# An antibody against a MaoC-like domain

The target is a MaoC-like domain-containing protein from Actinomycetes. Its site spans a face of strands and the neighbouring loops, mixing charged, polar and hydrophobic side chains.

Target: MFDQHLSVGDFRESTGRTVSESDLGTWAGLVHDYTRLHFDKAHMAGSPFERPIAHGYIALNWTIGLMFPDHAAWYAPDGADLARRWSDVRFLAPVFVGDTLTCRRTVTAVAAEEVHFSVQMTKQDDTVVLTGTEVLGSGSKKVN

Starting antibody Fv: VH: QVQLQQSGPELEKPGASVKISCKASGYTLNTDTFNWVKQSHGKSLEWIGLIQLGNGRTSYNQKFRGKATLTVDKSSSTAYMDLLSLTSEDSAVYFCARFIYREGKEMYWGSGTPVTVSS VL: DIELTQSPAIMSASPGEKVTMTCSASSSVVYAHWYQQKSGTSPKRWIYDTSMLQSGVPGRFSGSGSGNSYSLTISSVEAEDDATYYCQQILGLLRTFGSGTKVEIK

Co-folded model of the target and the binder:
């Protein structure tokens, strides 16, 4: 299955998307996170970040949105439903409004019924803002 | 072809300030970033900070806050670094490096600007 | 602050030999980059994200590692590989260079 068209070391990169204030507002509306860290410019001016930062989970969620549907066509050209599991997700650097994010997925292990990706989100200055391990399975469990 | 032209060698006295330039030739993009790196004689490289061409946003190594100030002139595609309150420990070669945000993540380096601080 | 210690500091190799150098971080990092600097010239990024070769880098170069231990390997050195190699980490907003490994080709 996966091992018939994917090999360890294969990778795909998304196009870039620039984070806007409306992206922060949309996420905040969805998850009810209006904390000062994300919206209060006067408060954040005195912080080590010097300005508001984007919600870390925007970077995580954009690992899907930046690559869909091209990502799905790459690893599942037949349109199979896949179970997704994440592990070892690390938020490594702040994201600011105006930063441009790009996602890369690299195959680190592959078998017939599952594939493992190393997932990386970087911004325009080569800063790594997020890493994680993603495992996609065929979505079916055999009962024996 | 991308090339970076850095300003020439500087000889200064302790307490002075110096401004080093790094001009990108050819076409540049607003997402390009200019990194600054210090190399003292016989020593390793130290990252000073970076600045984005399109918006002037900076990120600094904390060690160099108050020592270095990065600016950019978008119209001339030129990055600048001001070194303040020079001491003999600031004597080094200073490199600029342009990171081009694209597939392959290419990085291009200037030839370096020697700065010598002597009493 | 993270310190990157490279080993060995200096090595000699003959053309055709396999060369491996190491980069040890004082605490875990996510990726190591590698730079090549020939005498009297500026550095060039050689390997990024631990194992990705920069454009134009010969296939005899490879990088590996994780956590606080990373390696650069040249499978069969050539005269043009005579240079100093620096590792670099990017963790958060900070970028740190290692102490360097000088490779002399005889």
């Amino acid at each position: 299955m996966f091992d018939q068209h994917l090999s360890v070391g294969d990778f795909r990169e998304s196009t870039g998307r620039t984070v806007s204030e409306s992206d922060l507002g949309t996420w905040a509306g969805l998850v009810h996170d209006y904390t000062r860290l994300h919206f209060d410019k006067a408060h954040m001016a005195g912080s080590p970040f010097e300005r508001p930062i984007a919600h870390g989970y925007i970077a995580l969620n954009w690992t899907i949105g930046l690559m869909f549907p091209d990502h799905a066509a790459w690893y599942a050209p037949d349109g199979a439903d896949l179970a997704r599991r994440w592990s070892d997700v690390r938020f490594l650097a702040p994201v600011f409004v105006g930063d441009t994010l790009t996602c890369r997925r690299t195959v680190t292990a592959v078998a017939a019924e599952e594939v493992h990706f190393s997932v990386q989100m970087t911004k325009q200055d080569d800063t790594v803002v997020l890493t994680g391990t993603e495992v996609l399975g065929s979505g079916s469990k055999k009962v024996n | 072809q991308v090339q970076l032209q850095q300003s020439g060698p500087e000889l200064e006295k302790p307490g002075a300030s110096v401004k080093i330039s790094c001009k990108a030739s050819g076409y540049t993009l607003n997402t390009d970033t200019f990194n600054w790196v210090k190399q003292s004689h016989g020593k390793s490289l130290e990252w000073i900070g970076l600045i984005q061409l399109g918006n002037g946003r900076t990120s600094y190594n904390q060690k160099f806050r108050g020592k270095a100030t990065l600016t950019v002139d978008k119209s001339s595609s030129t990055a600048y670094m001001d070194l303040l309150s020079l001491t003999s420990e600031d004597s080094a070669v200073y490199f600029c490096a342009r990171f081009i945000y694209r597939e392959g993540k290419e990085m291009y380096w200037g030839s370096g600007t020697p700065v010598t601080v002597s009493s | 602050d993270i310190e990157l210690t490279q080993s060995p500091a200096i090595m000699s190799a003959s053309p055709g030999e396999k060369v491996t150098m190491t980069c040890s971080a004082s605490s875990s990092v996510v990726y190591a980059h590698w730079y090549q600097q020939k005498s009297g010239t500026s550095p060039k990024r050689w390997i990024y994200d631990t194992s990705m070769l920069q454009s134009g880098v010969p296939g005899r170069f490879s990088g590996s590692g994780s956590g606080n231990s990373y390696s650069l390997t040249i499978s069969s050195v050539e005269a043009e590989d005579d240079a100093t190699y620096y590792c670099q980490q990017i963790l958060g907003l900070l970028r740190t260079f290692g102490s360097g490994t000088k490779v002399e080709i005889k």

Numbering runs sequentially along each chain. Antibody residues are marked heavy or light; the others belong to the target. All structures and binding outcomes here are computed, not measured. Each variant is built on and compared with the baseline, the best design so far.

## The strand face and the Asp125 loop

What comes of heavy lysine 105 to arginine, with light methionine 52 to arginine, leucine 91 to asparagine and glycine 92 to alanine?

Result: The variant ranks better and becomes the baseline. Heavy Arg105 keeps lysine's salt bridge to Asp126 and hydrogen bond to Gln120. Light Arg52 touches Arg104 as well as Phe11, despite the like charge, and light Ala92 settles against Ala93, while light Asn91 only grazes Thr127. Added packing may help, but no mutation is isolated.

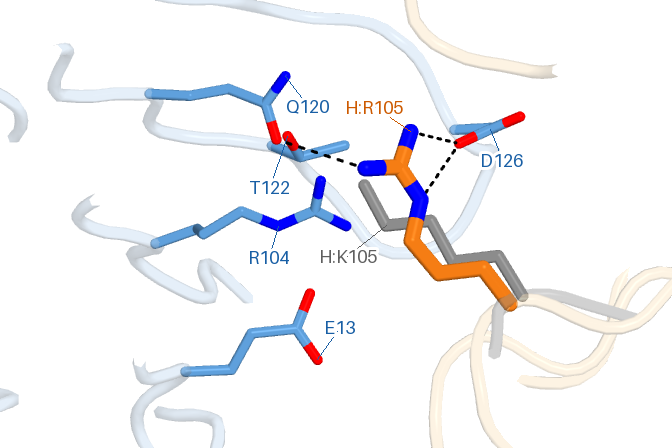
Heavy lysine 105 to arginine near Arg104, Gln120 and Asp126, with the old side chain gray, the new orange and target residues blue. Here and below, any dashes link polar atoms that lie close in one sampled model; some don't hold up in repeat predictions, and the text doesn't count them.

How does heavy tyrosine 101 to tryptophan fare, alongside light aspartate 49 to phenylalanine and asparagine 91 to aspartate?

Result: It scores below the baseline. Heavy Trp101 shifts from Thr102 and Thr122 to Gly16, Thr100 and Gln124. Light Phe49 trades a salt bridge to Arg104 and a hydrogen bond to Gln120 for nonpolar packing, probably a poor exchange.

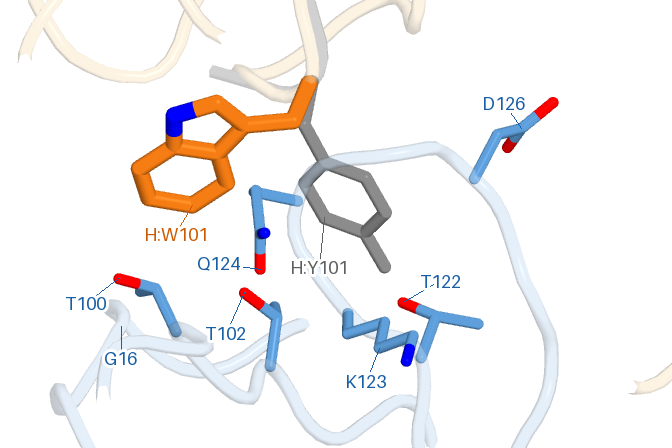
Heavy tyrosine 101 to tryptophan among Gly16, Thr100, Thr102, Thr122 and Gln124.

What about light tyrosine 48 to tryptophan and arginine 95 to methionine?

Result: Computed binding goes down sharply, and the antibody cannot be placed reliably. Light Tyr48 only brushes Arg104 in the baseline, whereas light Arg95 bonds to Thr127 and to both the backbone and carboxylate of Asp125. Methionine cannot replace those bonds, the likelier cause.

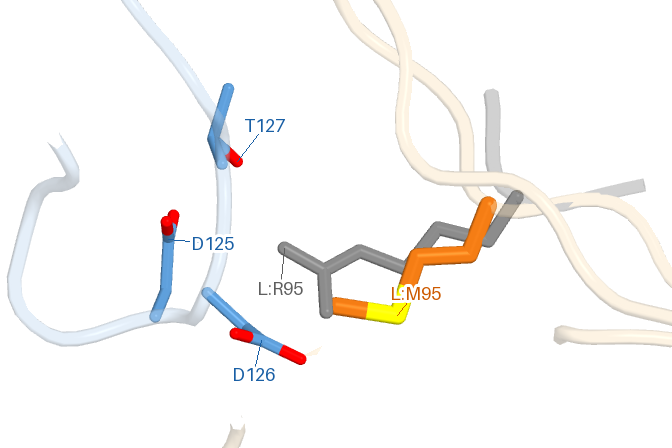
Light arginine 95 to methionine, laid onto the baseline pose beside Asp125 and Thr127.

What follows heavy glutamate 103 to lysine and arginine 105 to lysine, plus light tyrosine 31 to asparagine and alanine 92 to serine?

Result: The variant ranks about level and is not kept. Heavy Lys105 still pairs with Asp126, suggesting either positive side chain serves. Light Asn31 loses the ring's packing but still bonds to Gln120, light Ser92 stays against Ala93, and heavy 103 has no lasting contact either way.

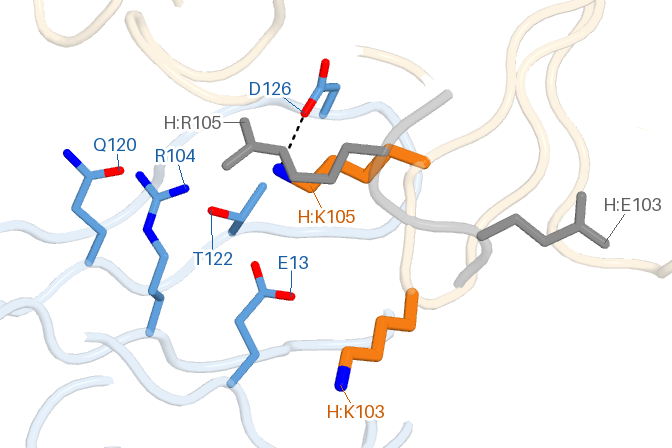
Heavy arginine 105 to lysine and glutamate 103 to lysine, with Arg104, Gln120 and Asp126.

And heavy leucine 50 to tyrosine, arginine 102 to glutamine and arginine 105 to tryptophan?

Result: This scores far below the baseline, with no trustworthy pose. Tryptophan cannot form the Asp126 salt bridge, and tyrosine may crowd Asp125 where heavy Leu50 fits. Heavy Arg102 has no stable contact to lose.

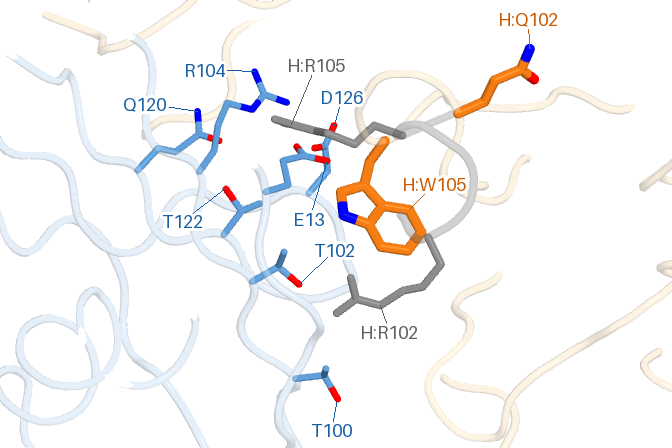
Heavy arginine 105 to tryptophan and arginine 102 to glutamine, overlaid on the baseline pose near Thr102, Gln120 and Asp126.

## Around Phe11, Arg104 and Gln120

What happens with heavy leucine 50 to methionine and arginine 102 to glycine, plus light tyrosine 31 to isoleucine and arginine 52 to tryptophan?

Result: Computed binding barely moves, so the baseline stays. Heavy Met50 rests on Asp125 as leucine does. Light Trp52 covers Phe11, Arg104 and now Thr106, while light Ile31 keeps Val128 but loses Gln120. Gains and losses may cancel.

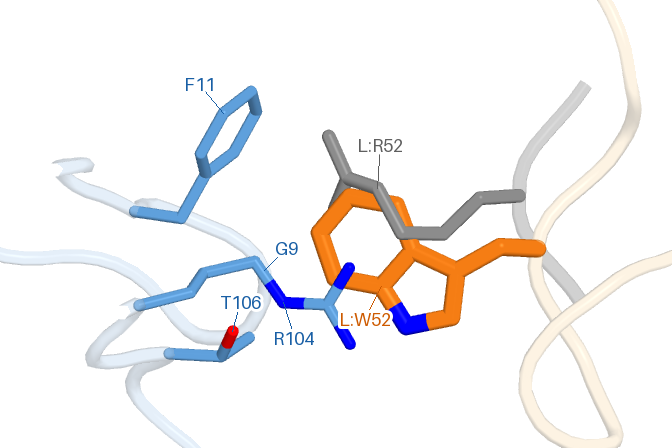
Light arginine 52 to tryptophan beside Phe11, Arg104 and Thr106.

How does heavy glutamate 106 to arginine do with light tyrosine 31 to asparagine?

Result: The pair is predicted to improve binding and enters the baseline. Heavy 106 has no persistent contact before or after. Light Asn31 keeps the Gln120 hydrogen bond, and light Val30 moves from Leu92 onto Val128, which the tyrosine vacates. The contacts do not clearly explain the gain, though a more positive antibody might suit this site's acidic residues.

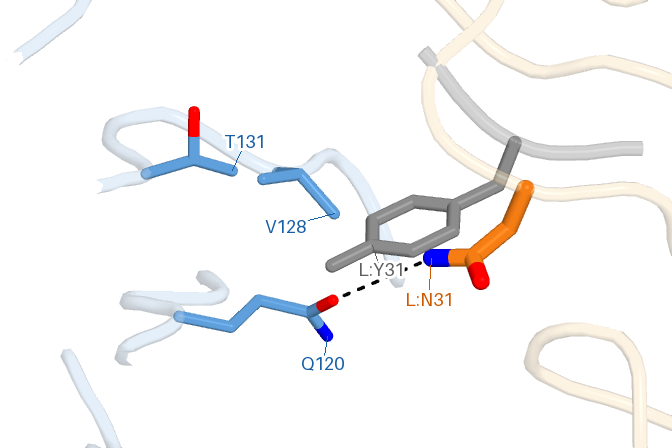
Light tyrosine 31 to asparagine near Gln120 and Val128.

What of heavy arginine 105 to threonine and light arginine 52 to valine?

Result: The variant ranks far worse, and its placement is uncertain. Short, neutral threonine cannot salt-bridge to Asp126, and valine may fall short of Phe11. Either could contribute.

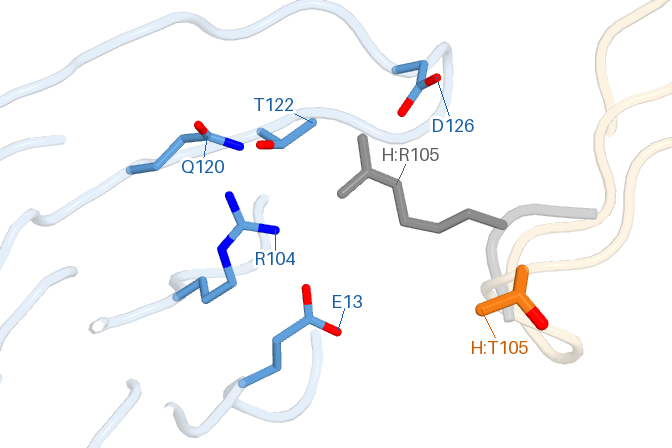
Heavy arginine 105 to threonine, set on the baseline pose near Arg104 and Asp126.

Where does heavy leucine 50 to phenylalanine lead, with light arginine 52 to lysine, asparagine 91 to valine and alanine 92 to proline?

Result: Computed binding goes down steeply. Yet heavy Phe50 lies against Asp125, light Lys52 still meets Phe11, and light Pro92 adds Pro94. Packing is lost between heavy Phe99 and Gln124 and between light Asp49 and Arg104, but that hardly explains so large a drop.

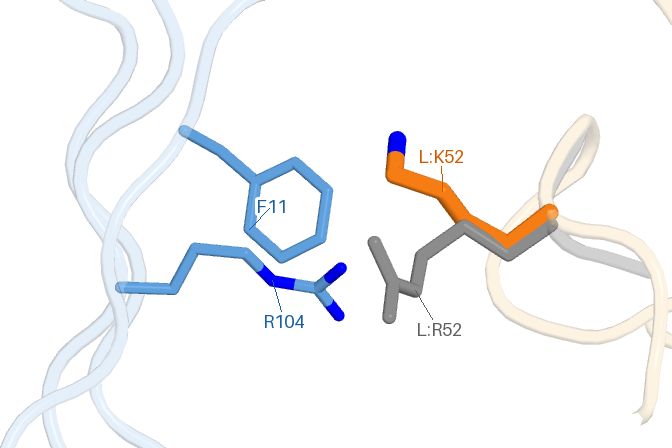
Light arginine 52 to lysine beside Phe11 and Arg104.

What results from heavy arginine 105 to glycine, with light asparagine 31 to glutamate and asparagine 91 to arginine?

Result: It scores well below the baseline and finds no dependable pose. Glycine removes the side chain that pairs with Asp126, a plausible cause, although the new charges near Gln120 and Thr127 could also matter.

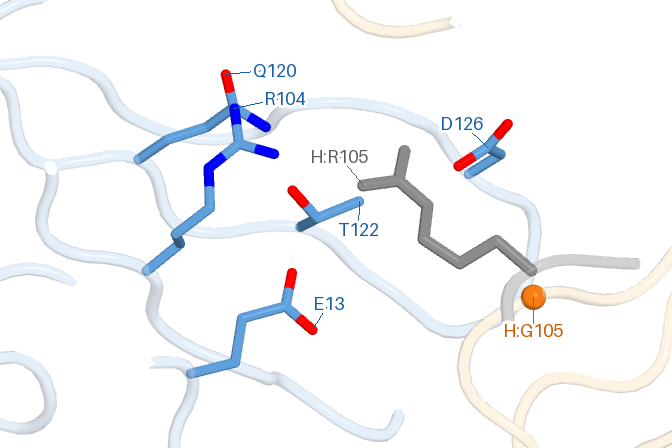
Heavy arginine 105 to glycine, placed on the baseline pose near Gln120 and Asp126.

## The Val97 loop and the Gln124 turn

How does heavy arginine 57 to glutamate fare with light asparagine 31 to glutamine, aspartate 49 to glutamine and arginine 52 to glutamate?

Result: The set is predicted to impair binding greatly. Heavy Glu57 and light Glu52 turn like-charge encounters into salt bridges with Arg51 and Arg104, and both glutamines bond to Gln120. However, heavy Glu57 loses the Val97 backbone hydrogen bond and sits near negative Asp99, while light 49 loses its Arg104 bridge. Those losses may outweigh the new pairs.

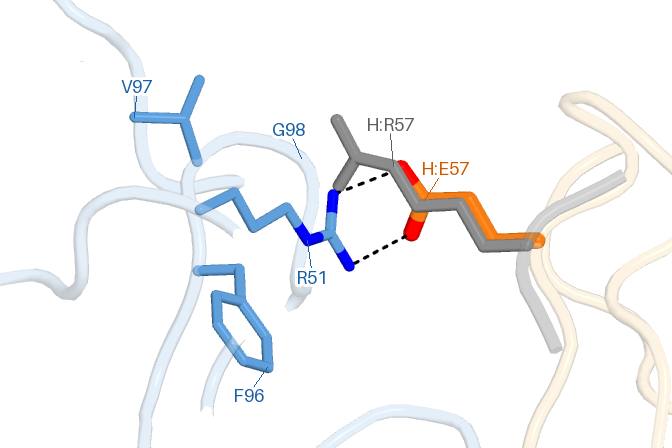
Heavy arginine 57 to glutamate near Arg51, Phe96 and Val97.

What about heavy leucine 50 to arginine, arginine 57 to threonine and phenylalanine 99 to tyrosine, plus light isoleucine 90 to methionine?

Result: The variant ranks much worse, without a convincing pose. In the baseline, heavy Phe99 and light Ile90 together cover Gln124 through Thr127, with heavy Leu50 alongside. Reshaping all three may spoil that fit, and threonine probably cannot reach Val97.

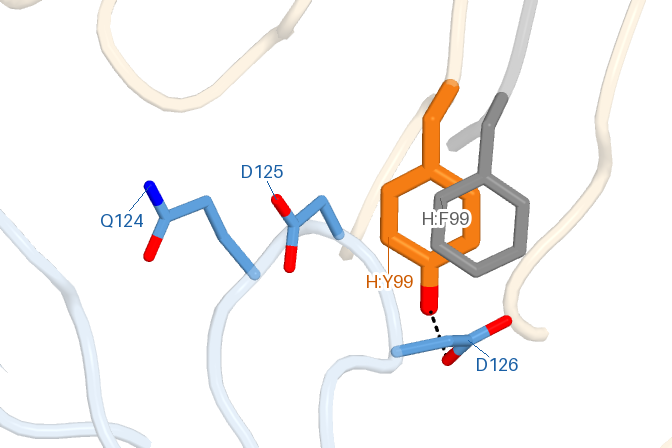
Heavy phenylalanine 99 to tyrosine beside Gln124, Asp125 and Asp126.

And heavy tyrosine 101 to tryptophan with light arginine 95 to proline?

Result: Computed binding goes down heavily, leaving the pose unresolved. Heavy Trp101 docked in an earlier variant, so suspicion falls on proline, which removes the bonds to Asp125 and Thr127 and constrains the loop.

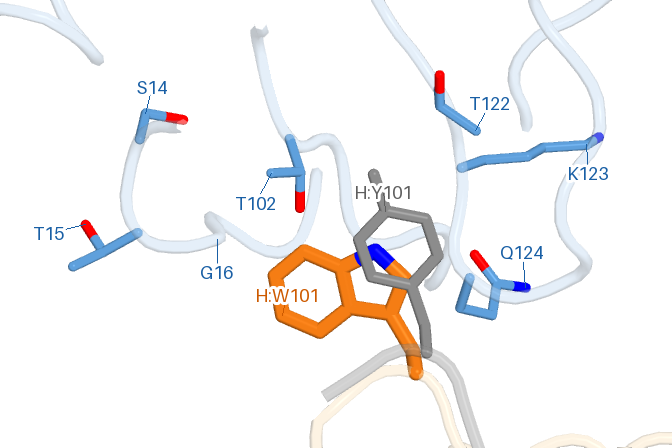
Heavy tyrosine 101 to tryptophan, superimposed on the baseline pose near Thr102, Thr122 and Gln124.

What comes of heavy arginine 102 to leucine and arginine 105 to tyrosine, with light isoleucine 90 to histidine and arginine 95 to glutamine?

Result: This scores far below the baseline, with no settled pose. Asp125 and Asp126 each lose an arginine partner, likely the main cost. Leucine also cannot make the hydrogen bond that heavy Arg102 now offers Thr102.

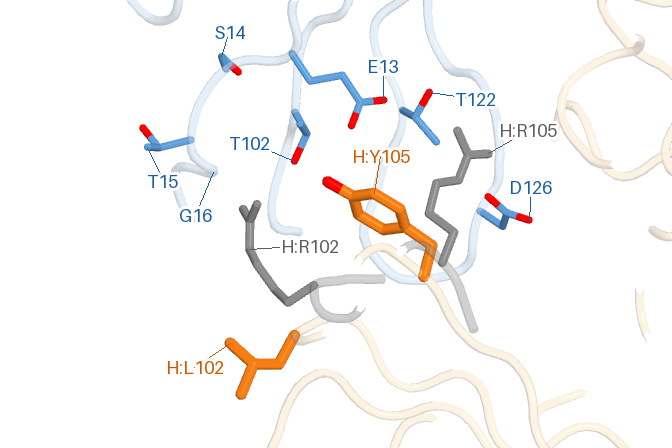
Heavy arginine 105 to tyrosine and arginine 102 to leucine, laid onto the baseline pose near Thr102 and Asp126.

How does heavy glutamine 52 to isoleucine do with light asparagine 31 to tyrosine and glutamine 54 to isoleucine?

Result: The variant ranks better and becomes the baseline. Restored light Tyr31 bonds to Arg104 and Gln120 and packs against Gln120 and Val128. Heavy Ile52 gives up a hydrogen bond to Gln124, but heavy Thr31, Thr33 and Arg57 gain packing on Thr100, Gln124 and Phe96, respectively. Light 54 remains without firm contact. Broader packing may help, though tyrosine cannot take the credit alone.

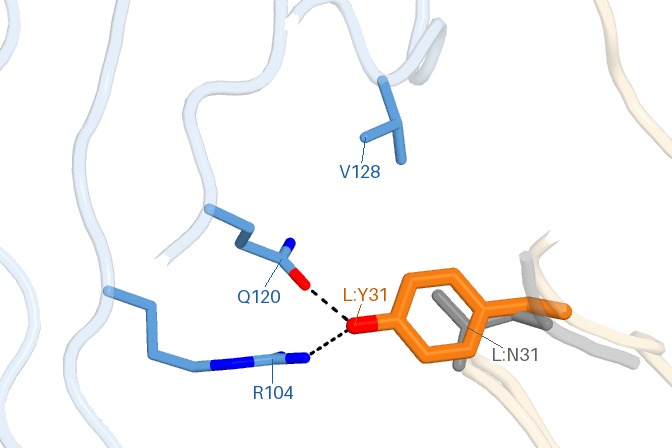
Light asparagine 31 to tyrosine with Arg104, Gln120 and Val128.

## The whole interface

This last baseline is the best design, ranking far better than the start with a confidently predicted interface. It carries new heavy Ile52, Arg105 and Arg106, and light Arg52, Ile54, Asn91 and Ala92.

Final Fv: VH: QVQLQQSGPELEKPGASVKISCKASGYTLNTDTFNWVKQSHGKSLEWIGLIILGNGRTSYNQKFRGKATLTVDKSSSTAYMDLLSLTSEDSAVYFCARFIYREGRRMYWGSGTPVTVSS VL: DIELTQSPAIMSASPGEKVTMTCSASSSVVYAHWYQQKSGTSPKRWIYDTSRLISGVPGRFSGSGSGNSYSLTISSVEAEDDATYYCQQINALLRTFGSGTKVEIK

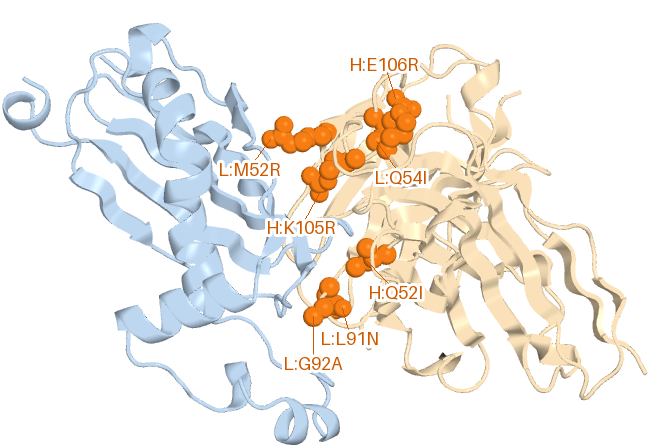
The final complex, target pale blue and antibody pale orange, with side chains that differ from the start as orange spheres.

The predictions favor positive side chains around Asp125 and Asp126: arginine at light 95 and arginine or lysine at heavy 105, supported by light Arg45. Every variant that neutralizes light 95 or heavy 105 ranks far worse, though always with other mutations present.

They also favor heavy Phe99 and light Ile90 against that turn, heavy Tyr101 on the strands, heavy Arg57 reaching Val97 and Asp99, and light Asp49 paired with Arg104. Heavy 50 appears to suit leucine or methionine rather than a ring or charge. Light 31 accepts tyrosine or asparagine beside Gln120, and light 52 accepts arginine or tryptophan over Phe11. Avoid sacrificing established bonds for extra bulk, or reversing charges merely because two arginines sit close together.